Changing a minibinder against an ArsR-type helix-turn-helix protein

The target is an HTH arsR-type domain-containing protein from Micromonosporaceae.

Target sequence: MAGQTFLEADSVAAAALLGAIASPVRWRLLAFLADGATRCVCELQPVAAVPTGLLSYHLRVLREAGLVRATRRGTRVYYTIVADLPEQLHRALPAPGYACADPSVDEAVTR

Starting binder: GPAILTEEEFAEYGKAFDEIEDKSREEKEEAFRAAYEKILEETGSEAAAEMFEENFEDWLAITQ

The two are predicted to dock like this:
């Protein structure tokens, strides 16, 4: 179980997570939300500094990656960070060191 | 895997939205339909058009 999860699911999940944060706009949004406050889109707009069409795109990327959650209150939408981002990043980064010599990954690692 | 629409593609297909944030819902929906049809025509991808539609709903909520 751990071996399969380690090689396949971890790399897919890690790539998705890193892709979601690989944007200056999304990084600014995450930094602004890092204090855990729930913020309205009106507060996020100046931080993102992009037109609202792109703001909605970036917020959706973050939400689908599980990094923020959205709540509608009346006519307004609010966003809150998912609290474990530092732990998710730590888990996603490959550890420095040497790959285990597993025959099933021989051609991927042997050079 | 690659996104169905890149950020740059999304910005281009949604360019009309930048000028209509303060317009009526009907005007926003008209711009959406034009962009939706263009995505289907140019990419042939229902998944890309559906992604754009879901984002339009989010955008509509934040610009009302």
């Amino acid at each position: 179980m751990a071996g399969q999860t380690f090689l396949e699911a971890d790399s897919v999940a890690a790539a998705a997570l890193l892709g979601a944060i690989a944007s200056p706009v999304r990084w600014r949004l995450l930094a602004f939300l890092a204090d855990g406050a729930t913020r309205c889109v009106c507060e996020l707009q100046p931080v993102a500094a992009v037109p609202t069409g792109l703001l909605s795109y970036h917020l959706r990327v973050l939400r689908e990656a599980g990094l923020v959650r959205a709540t509608r209150r009346g006519t307004r939408v609010y966003y809150t960070i998912v609290a474990d981002l530092p732990e998710q990043l730590h888990r996603a980064l490959p550890a420095p060191g040497y790959a285990c010599a597993d025959p099933s990954v021989d051609e991927a690692v042997t050079r | 895997g690659p996104a169905i629409l890149t950020e740059e593609e999304f910005a281009e297909y949604g360019k009309a939205f930048d000028e209509i944030e303060d317009k009526s819902r009907e005007e926003k929906e008209e711009a959406f339909r034009a962009a939706y049809e263009k995505i289907l025509e140019e990419t042939g991808s229902e998944a890309a058009a559906e992604m754009f539609e879901e984002n339009f709903e989010d955008w509509l909520a934040i610009t009302q």

All structures and binding effects described here come from computation, and none has been measured.

The first mutant combines A11F and E54L, and is expected to be a much weaker binder than the starting design. In the first helix, A11 rests against target L54, while in the third, E54 forms a salt bridge with target R60. Phenylalanine adds bulk and leucine removes a charge, but the mutant cannot be placed reliably, so the cause stays open.

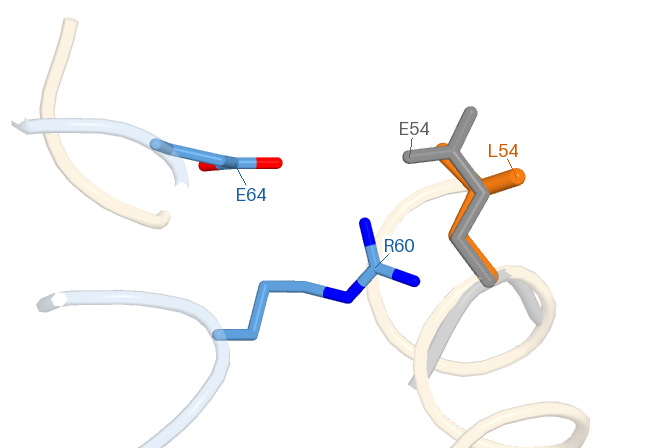
E54L beside target R60 and E64, with the old side chain in gray, the new one in orange and target residues in blue. Dashes in these pictures mark polar contacts in a single prediction; the text goes by what most predictions agree on, which may be fewer bonds.

With G14V and N55I, the predicted effect is positive. Valine reaches target G53, where the first-helix glycine made no steady contact. In the third helix, isoleucine gives up asparagine's hydrogen bonds to target S56 and Y57, but packs against both and R60. Added nonpolar contact plausibly outweighs those bonds and binder T63's lost contact with target T52. This mutant becomes the baseline.

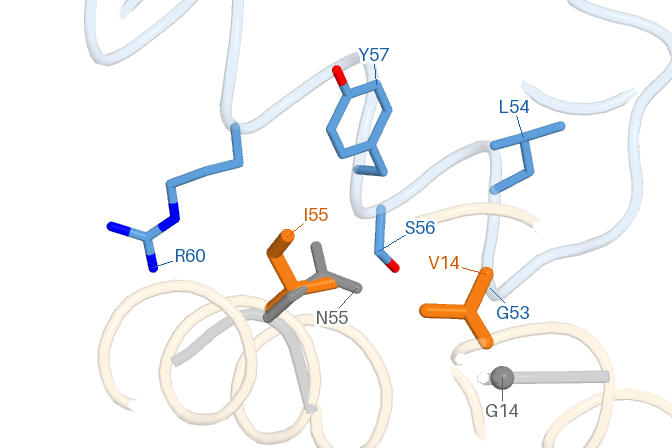
N55I and G14V with target G53, L54, S56, Y57 and R60.

Adding I4M and I62M is expected to give a stronger binder. Loop position 4 has no steady target contact either way. Near the binder's end, the longer, flexible M62 keeps target V41 and trades V77 for L55 and S56, which may be a better fit. Binder F17 and T63 also gain contacts, while E21 and W59 lose some packing. Both changes join the baseline.

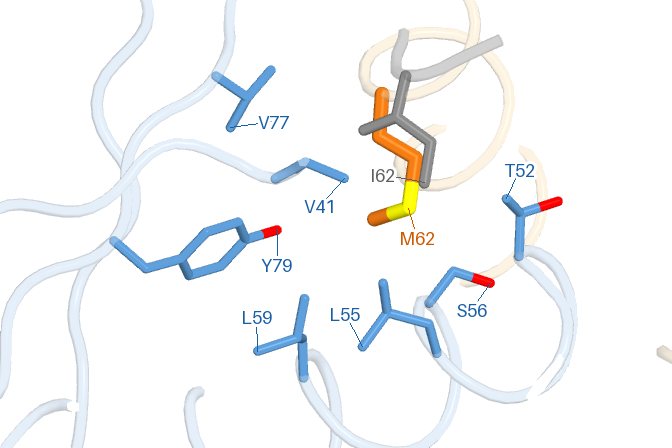
I62M among target V41, L55, S56 and V77.

The predicted effect of E7L with E54D is negative. Leucine still lies against target Y57, but cannot keep the salt bridge from first-helix E7 to target R26. The shorter D54 loses its bridge to target R60 while staying near the like-charged E64. Either loss could matter, and the baseline stays.

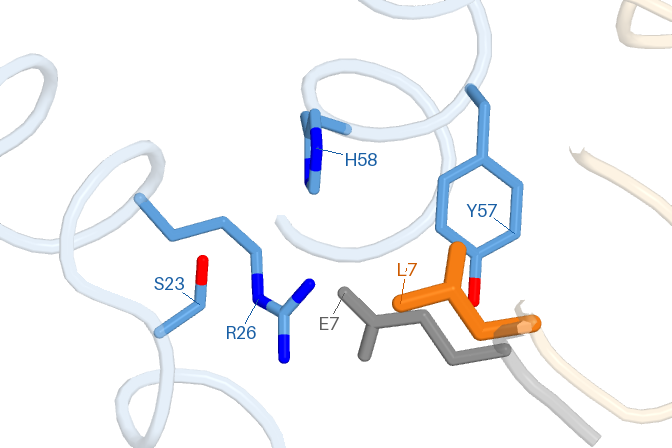
E7L near target S23, R26, Y57 and H58.

A mutant with W59R and A61Q, both in the third helix, is expected to bind far more weakly. W59 packs against target T52 and hydrogen-bonds to it, whereas A61 only grazes target R72, T75 and V77. No dependable complex emerges. Losing the aromatic ring is a plausible cause, though untested alone.

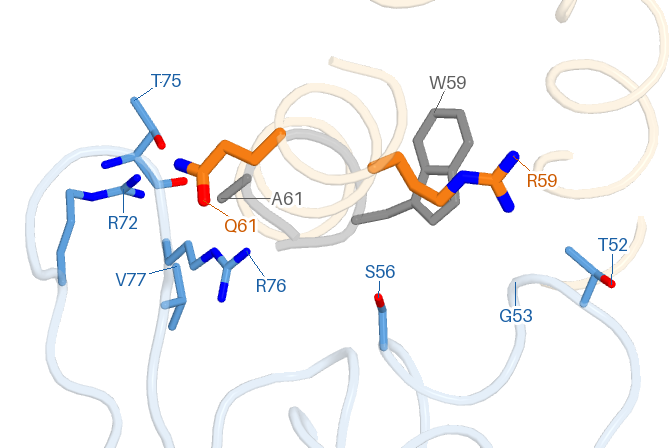
W59R and A61Q with target T52, S56, R72 and V77.

For F17K, D18R, E54G and M62R together, the predicted effect is strongly negative. The original residues touch target G53, P51, R60 and V41, respectively. The mutant's position is uncertain, but it may suffer from bringing positive charges to largely nonpolar contacts and a flexible glycine into a helix.

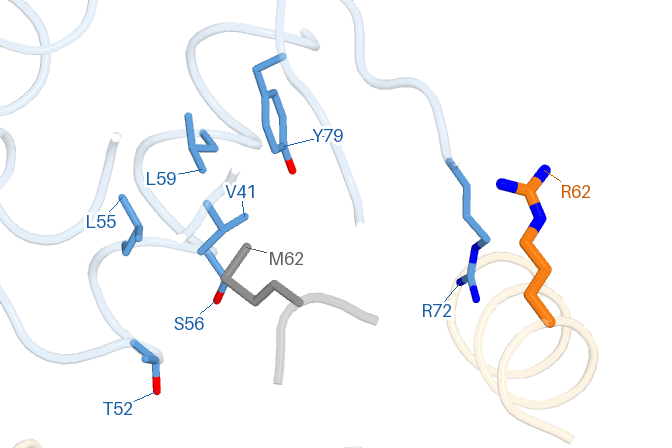
M62R laid onto the earlier design's pose, near target V41, L55 and S56.

Combining V14F, F17W, D18N and E54Q gives an expected weaker binder. F14 keeps target G53 but loses L54, and W17 slips off G53, suggesting that larger rings fit poorly here. N18 still meets target P51, and Q54 lies against target R60 without a salt bridge. Binder L5 and E7 gain hydrogen bonds, but E7 loses its bridge to target R26.

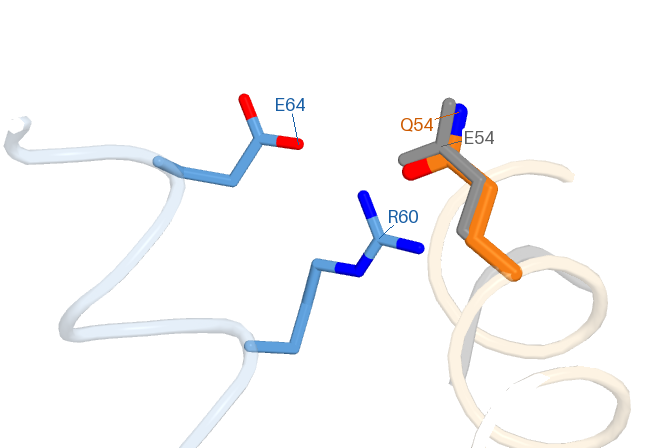
E54Q beside target R60 and E64.

E7R with M51K has a large negative predicted effect. K51, in the third helix, gains a salt bridge to target E64 where methionine only brushed the surface. R7, however, loses glutamate's hold on target R26 and Y57. Repulsion between the arginines may contribute.

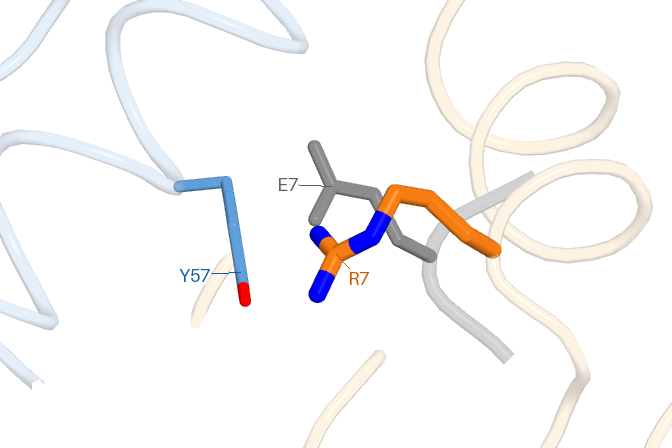
E7R near target Y57, with the old binder laid onto the new pose.

The mutant carrying E7P, A11L, D18L and M62Y is expected to be a far weaker binder. Proline removes the charge facing target R26 and can disrupt a helix. The leucines alter side chains beside target L54 and P51, and tyrosine puts a rigid ring where M62 meets target V41. Without a trustworthy model of the complex, these effects cannot be separated.

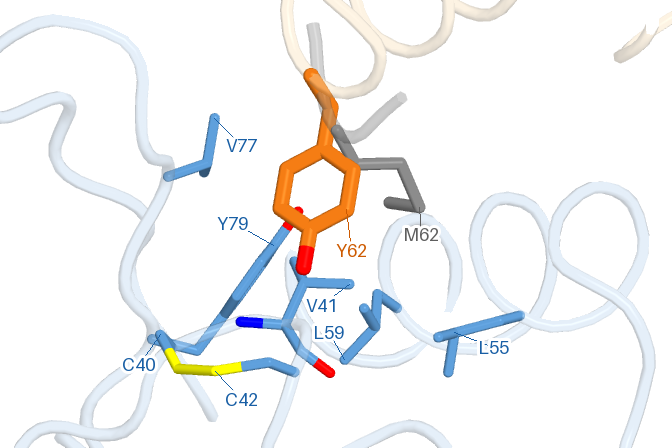
M62Y laid onto the earlier design's pose, near target V41, L55, V77 and Y79.

With F17Y and A61L, the predicted effect is negative. Tyrosine sits against target G53 as phenylalanine did, and leucine packs against target V77, which alanine scarcely reached. These contacts do not explain the decline.

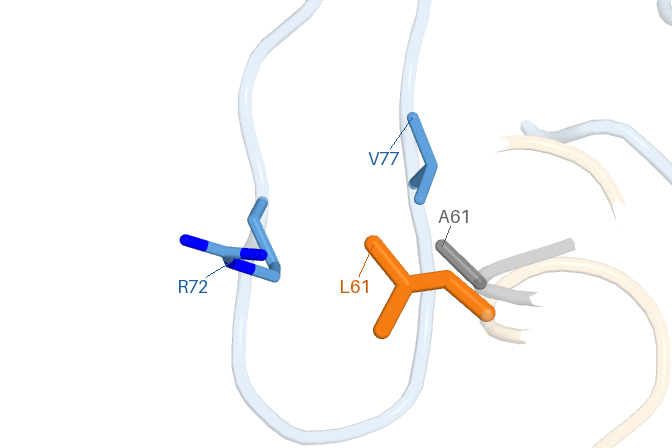
A61L beside target R72 and V77.

D18Y, M51A, E54I and D58N together are expected to weaken binding greatly. Tyrosine adds bulk by target P51, and alanine trims a marginal contact. The other changes remove third-helix acids that pair with target R60 and, for D58, R63 too. That loss may be costly, though the mutant settles into no clear binding position.

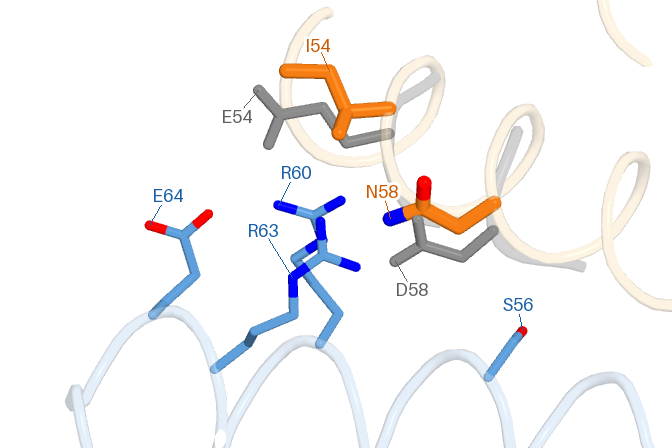
E54I and D58N laid onto the earlier design's pose, with target R60, R63 and E64.

A mutant with F10W, E37A, E54K and A61L is expected to be a stronger binder. W10 keeps the first helix against target Y57 with a larger ring, and second-helix position 37 still has no steady target contact. K54 switches its salt bridge from target R60 to E64, while still packing against the like-charged R60. L61 again meets target V77, and binder E21, M51 and I55 gain contacts.

No single change can take the credit, but the result suggests that position 54 need not be acidic and that L61 is tolerated. All four enter the baseline.

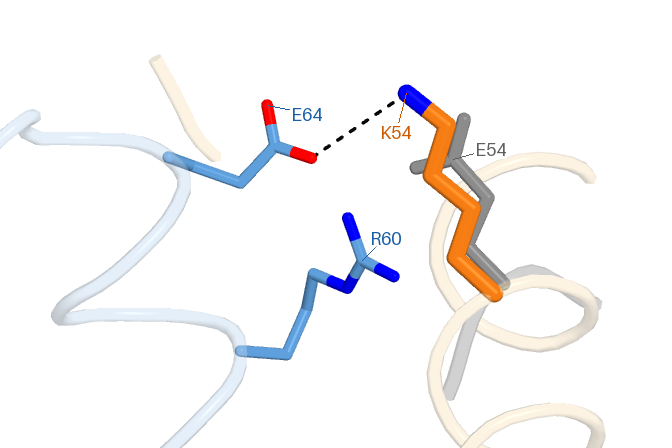
E54K with target R60 and E64.

The predicted effect of E7M and E21K is strongly negative. M7 stays against target Y57 but loses the hydrogen bond to it and the bridge to R26. In the loop after the first helix, K21 abandons glutamate's hydrogen bond and packing with target T52. Binder W59 also loses its bond to T52, and F17 leaves target G53, so the glutamates may help seat their neighbors.

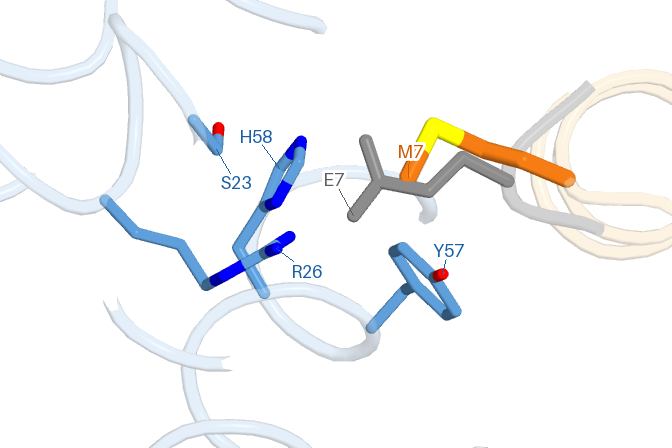
E7M near target R26, Y57 and H58.

Bringing together E7R, E21K, M51L and I55V is expected to make a much weaker binder, with no reliable placement. The charge reversals remove the same polar links to target R26 and T52. Leucine branches a side chain lying along target R60 and E64, and valine shortens one against target S56, Y57 and R60. The reversals are suspects, since each appeared in an earlier poor mutant.

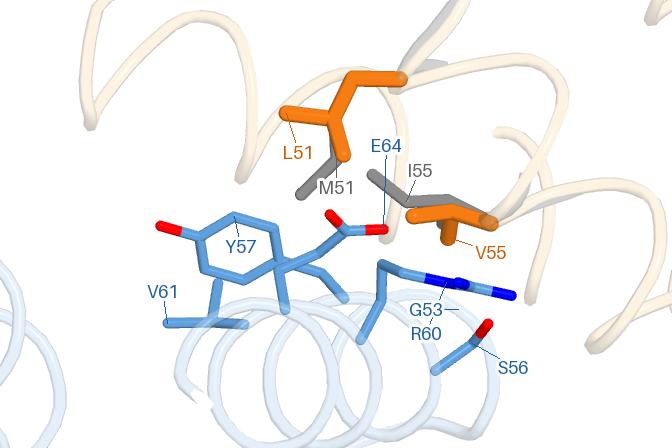
I55V and M51L laid onto the earlier design's pose, with target S56, Y57, R60 and E64.

For D18A with D58T, the predicted effect is large and negative. Alanine offers target P51 less to touch, and neutral threonine cannot replace aspartate's salt bridges to target R60 and R63. The lost charge is a reasonable explanation, although the complex is too uncertain to confirm it.

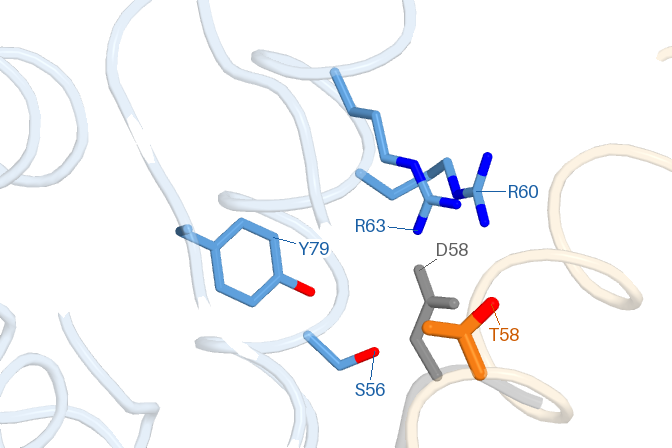
D58T laid onto the earlier design's pose, near target S56, R60 and R63.

The mutant with E7S, V14A, F17H and D58E is expected to bind much more weakly. The first-helix changes remove the acid facing target R26 and reduce nonpolar cover over target G53 and L54. E58 preserves the charge by target R60 and R63 on a longer side chain. No convincing complex forms, so whether glutamate alone would serve is unknown.

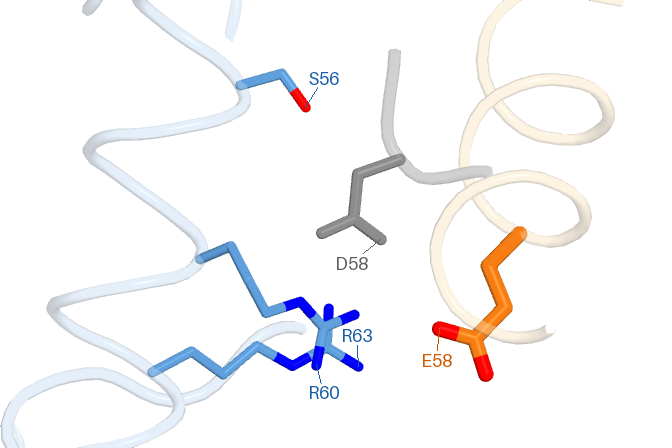
D58E laid onto the earlier design's pose, with target S56, R60 and R63.

The best design carries I4M, F10W, G14V, E37A, E54K, N55I, A61L and I62M. Its interface is confidently modelled, and it is expected to be a far stronger binder than the start.

Final binder: GPAMLTEEEWAEYVKAFDEIEDKSREEKEEAFRAAYAKILEETGSEAAAEMFEKIFEDWLLMTQ

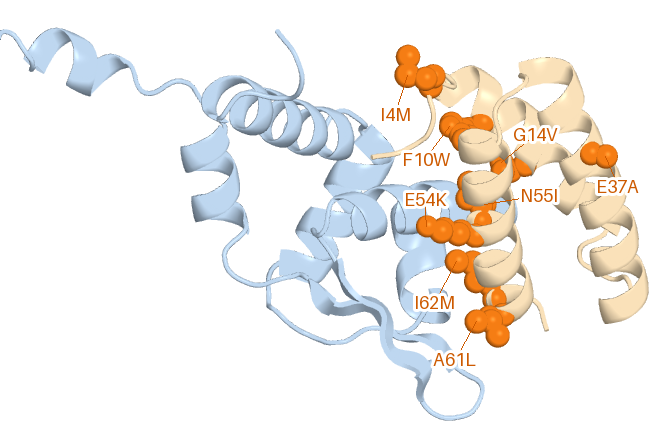
The final complex, with the target pale blue, the binder pale orange and side chains that differ from the start as orange spheres.

The predictions favor nonpolar cover over the target helix around G53 to Y57: an aromatic residue at binder position 10 against Y57, valine at 14 and phenylalanine at 17 over G53, and isoleucine at 55 along S56, Y57 and R60. Toward the binder's end, they favor W59 against target T52 and a flexible methionine at 62 against target V41, with leucine tolerated at 61.

Around that packing, they favor keeping binder E7 for target R26 and Y57, E21 for target T52, D18 beside target P51, and D58 for target R60 and R63. Lysine at binder position 54 can pair with target E64. They disfavor removing those acids, enlarging positions 14 and 17, or putting arginine at 59 or 62. Because every mutant combines changes, each of these preferences is an inference from groups of changes.